Stepwise edits to a minibinder against an archaeal PD-(D/E)XK protein

The target was the PD-(D/E)XK endonuclease-like domain-containing protein from a Methanomicrobiales archaeon.

Target sequence, possibly a single domain: MQRVKQEFCELPFVITFNGKRVTGKIDRLCERGDGTWMVIDYKSEGVVPEEYALVAETYAVSMGIYVEAARQILPGKTVEGWLYFTETGEFWNAGT

Starting minibinder sequence: MNSEKEEILRALVEWFIDFFEDNGVDVDFVRKRLDDGTYDLMAVLDELYEEYYKVRDDDTIRV

Here is the predicted structure of the unmutated complex.
Amino acid sequence: MQRVKQEFCELPFVITFNGKRVTGKIDRLCERGDGTWMVIDYKSEGVVPEEYALVAETYAVSMGIYVEAARQILPGKTVEGWLYFTETGEFWNAGT
Amino acid sequence: MNSEKEEILRALVEWFIDFFEDNGVDVDFVRKRLDDGTYDLMAVLDELYEEYYKVRDDDTIRV
């Protein structure tokens, strides 16, 4: 088990982003032992590894919004966006 | 719950409250629950999120 200092699951938010009000829920927001926070979005579809980059591109806008929400929630913290492909158990860094 | 998590949850609750008040929606009962300190903050936040659907403006983007 990775060491997670603290976490939130299904975390609701409302923010202003690009002049628009945006709302949603972050699947998982957790802090690693090194102080980096991770936004994790679960993908339970039957995605093969060759498709990971395409899936990440498909959801890049929503991941960017989740990461921005986390950054507004956690000022001054390092925030990373990750996809988790539940069928293979693999993490993909979505960038940001 | 540690004090850092509580602070984060309270900020999120306040952001939803600010939205409702900007739209003229009375949320005094939620503010009273926050002042009381006896409520589960995640439950309050979930309730606010569900109420948000009823009052959101047309320009709100949902992800």

All structures here were predicted, and every stated effect on binding rests on a computed interface score rather than a measurement.

Step 1 applied Glu4Lys + Ile61His to the starting design, the initial template. Glu4, in helix 1, had hydrogen-bonded to target Gln6 and formed a salt bridge with target Lys77, although it lay near target Glu31. Ile61, in the C-terminal tail, had rested against target Lys20 and paired its backbone with target Arg21 and Thr23. The edits were predicted to impair binding severely. No reliable bound arrangement emerged, so the loss could not be traced to either edit.

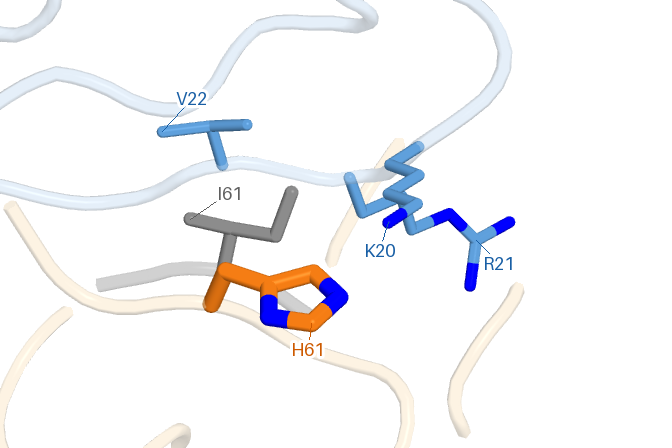
Ile61His is shown with the old side chain in gray, the new one in orange, and target Lys20, Arg21 and Val22 in blue. These views use one predicted model apiece and draw its polar contacts as dashes; the text counts only contacts that most of the models share.

Step 2 tested Phe16Ile + Tyr49Leu. Phe16, in helix 1, had covered target Pro12, Phe13 and Val14, while Tyr49, in helix 3, had met target Pro12, Gly24 and Lys25. Predicted affinity was much lower. Ile16 reached only target Val14, Leu49 touched target Pro12, Thr23 and Lys25, and binder Glu4 lost its salt bridge. Smaller aliphatic groups probably covered these strands less well than rings, despite new hydrogen bonds from binder Tyr52 and Tyr53.

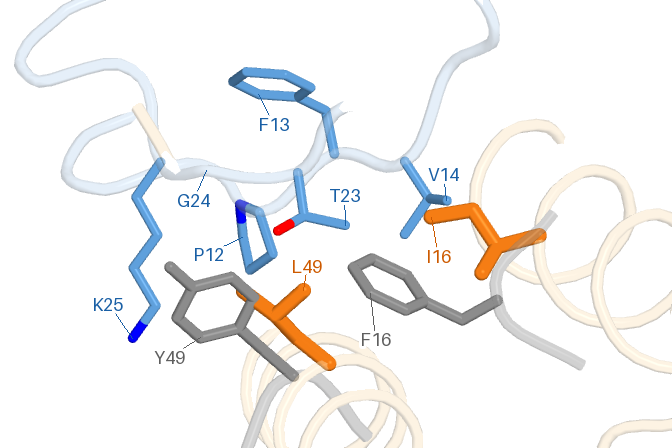
Tyr49Leu + Phe16Ile are shown against target Pro12 to Val14 and Thr23 to Lys25.

Step 3, Tyr49Thr + Ile61Gln, replaced the same ring over target Pro12 and the tail side chain beside target Lys20. The variant was far inferior by the score and could not be placed on the target with confidence. Loss of nonpolar surface at both sites was a possible cause, but there were no contacts to confirm it.

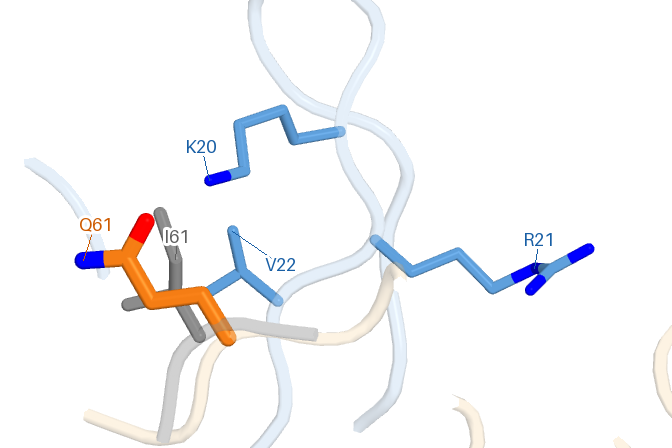
Ile61Gln appears beside target Lys20, Arg21 and Val22.

Step 4 introduced Lys5Leu + Leu45Trp. Lys5, in helix 1, had lain against target Phe8 and hydrogen-bonded to the backbone of target Glu7, and Leu45, in helix 3, had touched target Pro12. The pair was expected to reduce affinity sharply. The modelled complex was too uncertain to interpret, leaving crowding by the bulky tryptophan as only a conjecture.

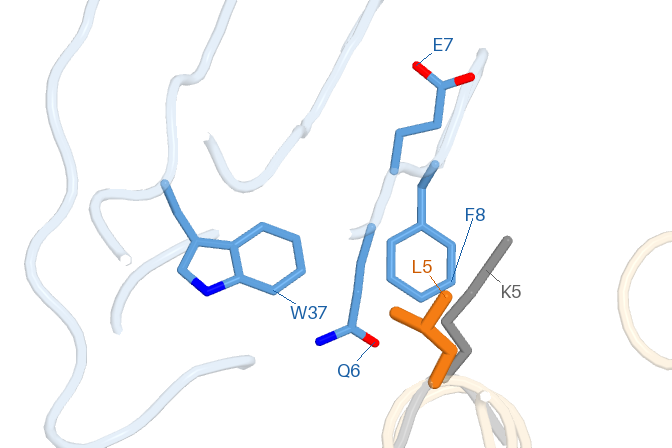
Lys5Leu is drawn with target Gln6, Glu7, Phe8 and Trp37.

Step 5, Lys5Ser + Tyr52Phe, shortened the lysine at target Glu7 and Phe8 and removed the hydroxyl from a helix 3 ring lying on target Val14 and Thr23. Predicted affinity was essentially unchanged, and the template was retained. Ser5 still touched target Phe8 and now hydrogen-bonded to target Gln6, while binder Asp46 lost its salt bridge. Phe52 kept both contacts, suggesting that the ring mattered more than its hydroxyl.

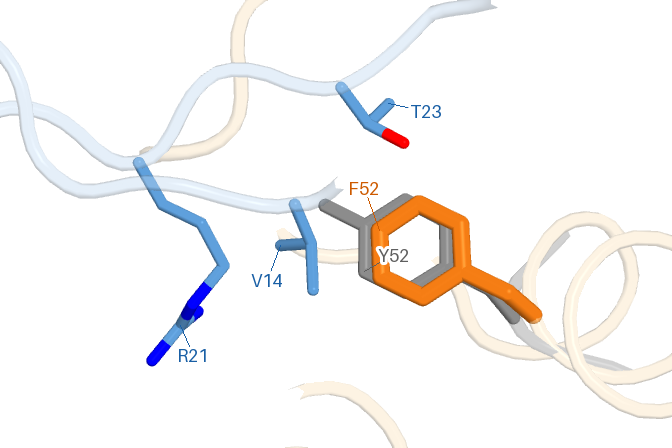
Tyr52Phe is shown near target Val14, Arg21 and Thr23.

In step 6, Lys5Ala + Asp46Asn altered that lysine again, along with the helix 3 aspartate that had formed a salt bridge with target Lys25. By the score the variant was level with the template, and it was not adopted. Ala5 retained contact with target Phe8, Asn46 hydrogen-bonded to target Lys25, and binder Ile8 reached target Trp37. Neither the lysine's hydrogen bond nor the aspartate's charge appeared essential.

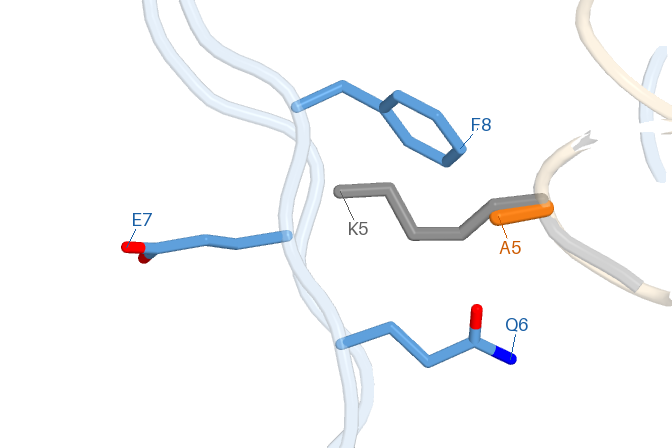
Lys5Ala appears with target Gln6, Glu7 and Phe8.

Step 7 combined Ala11Glu + Tyr49His. Ala11, in helix 1, had made no consistent target contact, whereas Tyr49 had lain across target Pro12, Gly24 and Lys25. The edits were predicted to improve binding, and both entered the template. His49 preserved those contacts and added a hydrogen bond to target Thr23, while Glu11 found no stable partner. A compact polar ring plausibly suited this partly polar patch, although neither edit was tested alone.

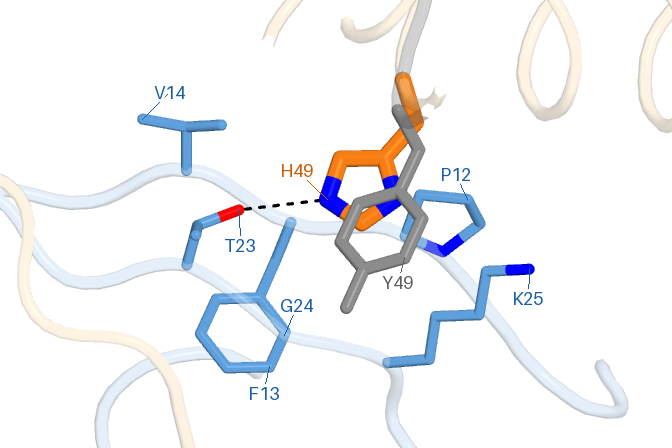
Tyr49His is drawn among target Pro12 to Val14 and Thr23 to Lys25.

Step 8 made Asn2Glu + Leu9Ile in the new template. Asn2, in the N-terminal loop, had hydrogen-bonded to target Gln6, and Leu9, in helix 1, had touched target Phe8. This combination was expected to hurt binding. Ile9 still met target Phe8 and binder Arg62 gained contact with target Thr23, but Glu2 had no lasting partner. The missing hydrogen bond or isoleucine's weaker helix preference may have been responsible.

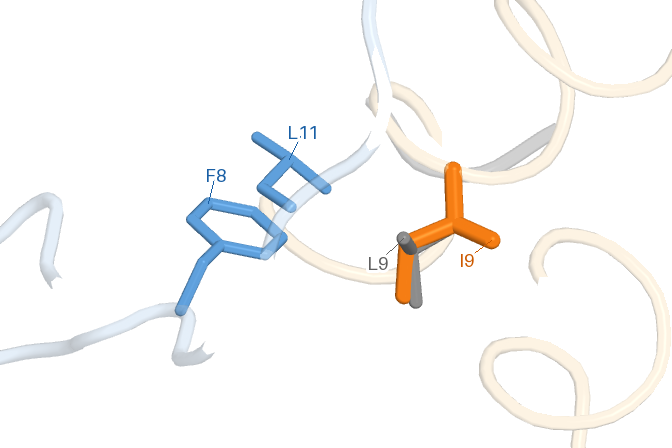
Leu9Ile is shown beside target Phe8 and Leu11.

Step 9, Asn2Asp + Phe16Ile, changed the asparagine bonded to target Gln6 and the phenylalanine that, in this template, touched only target Val14. Predicted affinity was far lower. Neither new residue held a steady contact, binder Asp46 lost its salt bridge, and binder His49 left target Gly24. Both designs containing Ile16 had fared badly, which suggested, without isolating the effect, that the ring's reach was useful.

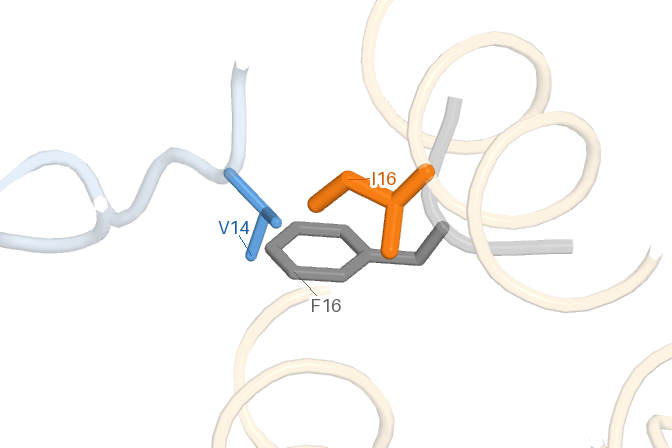
Phe16Ile appears near target Val14, with the old binder overlaid on the new pose.

Step 10 examined Ile8His + His49Tyr. Ile8, in helix 1, had nestled against target Phe8 and Leu74, and His49 had supplied the hydrogen bond to target Thr23. The result was markedly inferior by the score. His8 moved to target Leu11 and Ile73 and bonded to the backbone of target Pro12, Tyr49 bonded to the backbone of target Phe13 and Gly24, and binder Glu4 lost its polar contacts. A polar ring at a hydrophobic site may have displaced helix 1, and reversing the earlier histidine edit may have added to the cost.

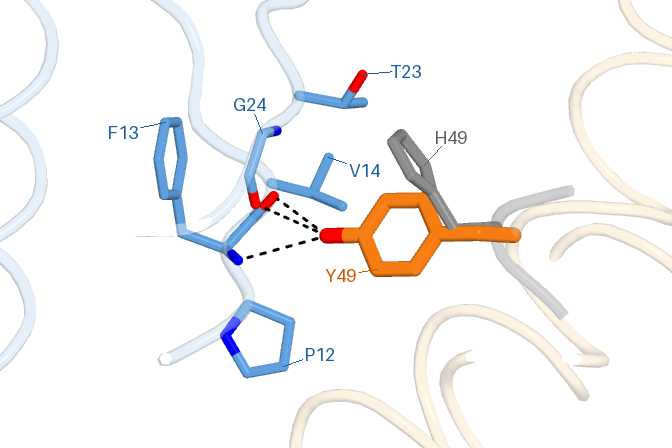
His49Tyr is shown with target Pro12 to Val14, Thr23 and Gly24, with the old binder superimposed on the new pose.

Step 11 placed Asp46Val + Tyr53Asp in helix 3, where Asp46 had paired with target Lys25 and Tyr53 had leaned on target Thr23. The edits were expected to enhance affinity, and both were carried forward. Val46 only grazed target Pro12, and Asp53 scarcely reached target Thr23. Binder Trp15 gained contact with target Arg21 and binder Arg62 with target Thr23, although Arg62 also approached the like-charged target Lys25 and binder His49 left target Gly24. The new side chains' own contacts did not explain the gain, which may have been indirect.

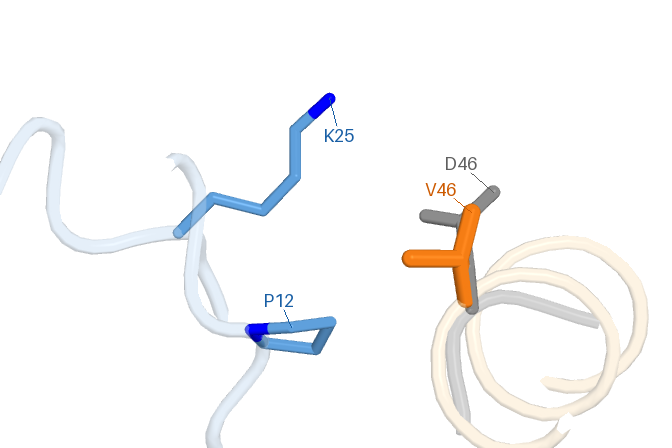
Asp46Val is drawn with target Pro12 and Lys25.

Step 12 applied Lys5Trp + Val63Phe to this template. Lys5 had contacted target Glu7 and Phe8, while the terminal Val63 had sat against target Val22, Ile65 and Tyr66 and paired its backbone with target Thr23. Binding was predicted to be greatly impaired. Trp5 spread over a broader patch and hydrogen-bonded to target Glu31, and Phe63 exchanged target Tyr66 for target Val61 and Ser62. Binder Glu4 lost its bond to target Gln6, and binder Ile61 left target Val22, so the added bulk probably disturbed neighboring interactions.

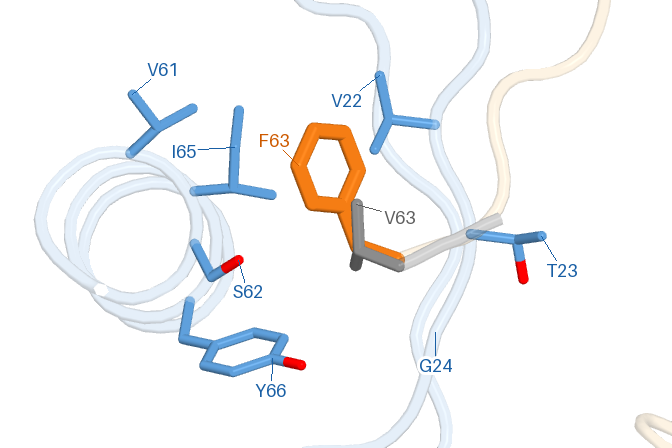
Val63Phe appears among target Val22, Thr23, Val61, Ser62, Ile65 and Tyr66.

Step 13, Leu9Arg + Leu45Val, replaced the leucines on target Phe8 and Pro12, respectively. The pair was expected to hurt binding substantially. Both new residues kept those partners, but the binder shifted, breaking the hydrogen bonds of its Glu4 and Lys5 and the salt bridge to target Lys77. A charge at one nonpolar contact or a shorter side chain at the other may have unseated the helices.

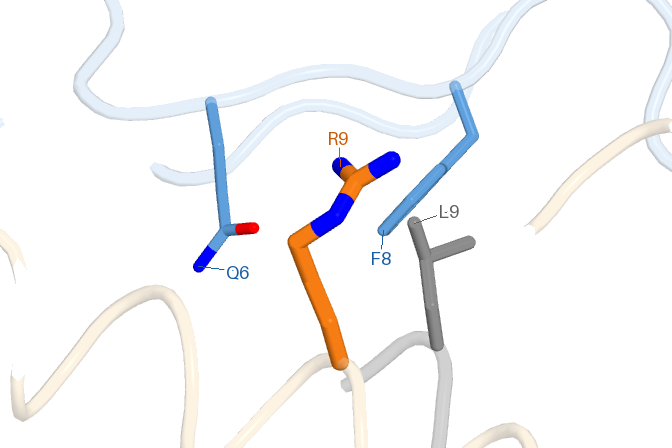
Leu9Arg is shown near target Gln6 and Phe8, with the old binder aligned to the new pose.

Step 14 tested Lys5Arg + Trp15Gly in helix 1. Lys5 had engaged target Glu7 and Phe8, and Trp15 had lain on target Val14 and Arg21. Predicted affinity was much lower. Arg5 reproduced the lysine's contacts, whereas Gly15 made only glancing contact with target Val14. Glycine was the likelier cause, since it removes a large packing surface and tends to destabilize helices.

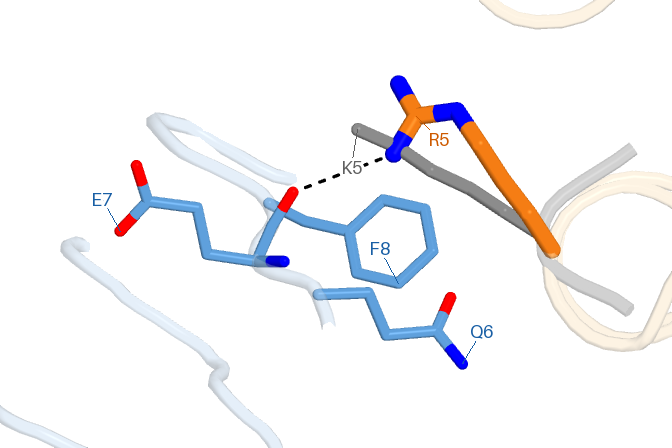
Lys5Arg is drawn beside target Gln6, Glu7 and Phe8.

Step 15, Lys5Arg + Asp22Glu, repeated the edit beside target Glu7 and Phe8 and lengthened a helix 1 residue with no regular target partner. No appreciable effect on binding was predicted, and the template stayed. Arg5 again matched the lysine's contacts, and Glu22 remained unengaged. This tolerance of arginine pointed to Trp15Gly as the source of the preceding loss.

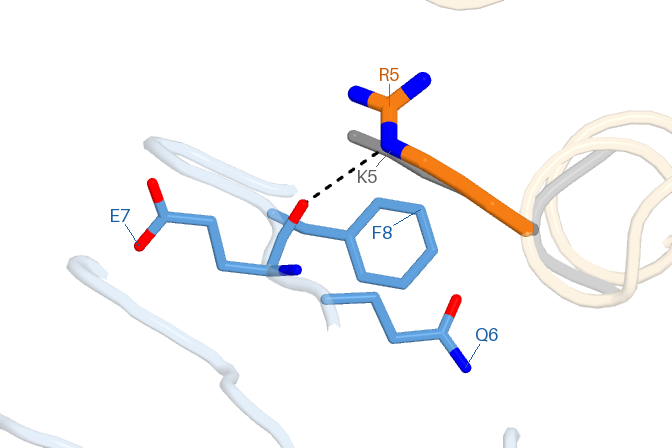
Target Gln6, Glu7 and Phe8 are shown around Lys5Arg.

Step 16 introduced Thr60Tyr + Ile61Asp into the tail. Thr60 had touched target Arg21 and Thr23, and Ile61 had paired with their backbone while its side chain covered target Lys20 and Val22. The edits were expected to reduce affinity strongly. Tyr60 kept the threonine's partners, and Asp61 kept the backbone bonds but lost the side-chain packing. Together with the histidine and glutamine variants, this suggested that position 61 needed a hydrophobic group, though each had come with another edit.

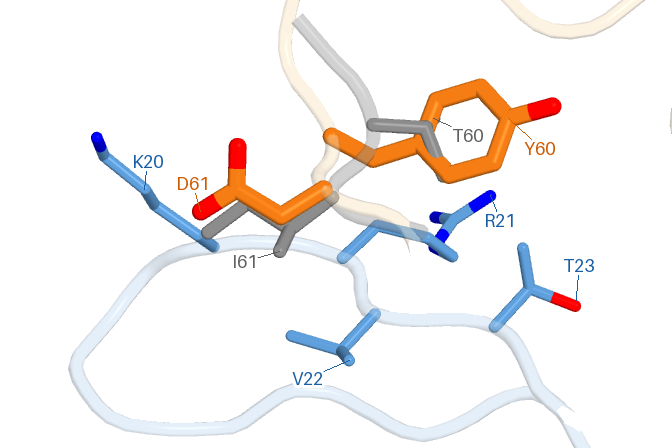
Ile61Asp + Thr60Tyr appear alongside target Lys20 to Thr23.

Step 17 combined Lys5Arg + Arg62Ile. Lys5 had met target Glu7 and Phe8, and Arg62, in the tail, had touched target Thr23 and Gly24 close to the positive target Lys25. The variant was comparable by the score and was not kept. Ile62 only brushed target Thr23, Arg5 added a backbone hydrogen bond to target Gln6, and binder Ile8 and Val63 reached target Trp37 and Phe13, respectively. These gains and relief of charge repulsion may have offset the lost packing.

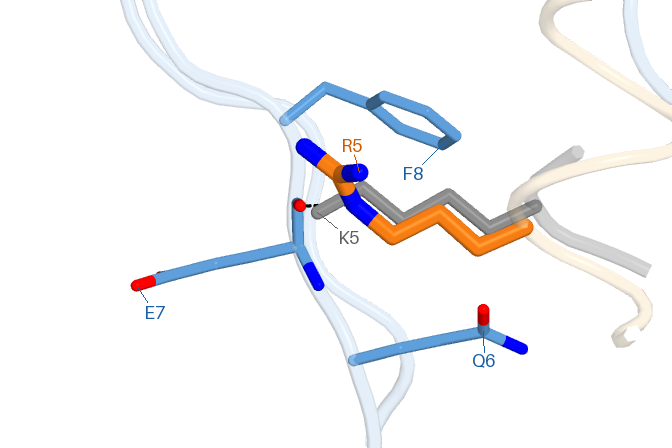
Lys5Arg is shown with target Gln6, Glu7 and Phe8.

The best design overall was the template from step 11, carrying Ala11Glu + Asp46Val + Tyr49His + Tyr53Asp. It was superior to the starting design by the score, and its interface was predicted with confidence.

Final sequence: MNSEKEEILRELVEWFIDFFEDNGVDVDFVRKRLDDGTYDLMAVLVELHEEYDKVRDDDTIRV

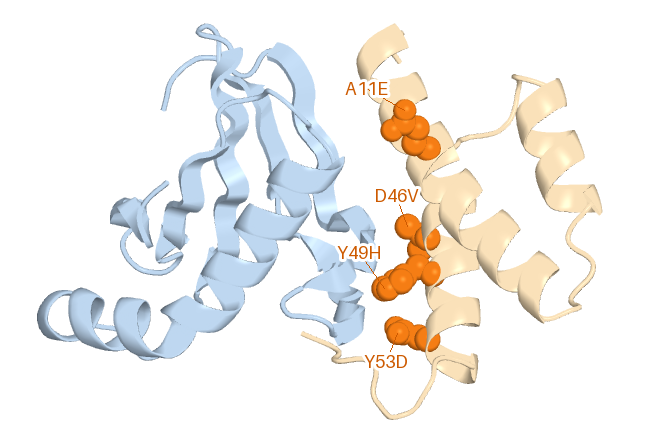
The whole final complex is shown with the target in pale blue, the binder in pale orange, and side chains that differ from the start as orange spheres.

Taken together, the predictions favored a binder that laid two helices over the target's nonpolar strand residues and paired its tail backbone with target Arg21 and Thr23. Because edits came in pairs, preferences at single positions remained inferences. In helix 1, the favored residues were aliphatic Ile8 and Leu9 on target Phe8 and aromatic Trp15 and Phe16 on target Val14. Binder Leu12 and Met42 covered target Leu11 but were never varied. Helix 3 did best with leucine at 45, a compact hydrogen-bonding histidine at 49, a ring at 52, and the Val46 and Asp53 pair. The tail favored modest hydrophobic groups, Ile61 and Val63, around target Val22, while binder Asn2 and Glu4 supplied polar links to target Gln6 and, for Glu4, target Lys77.

Binder position 5 tolerated serine, alanine or arginine, position 62 tolerated isoleucine, and the salt bridge to target Lys25 appeared dispensable. The predictions disfavored designs with polar or charged groups at binder positions 8, 9 or 61, an acid at 2, no ring at 15, 16 or 49, or large aromatics at 5, 45 or 63, even where the new side chains added contacts.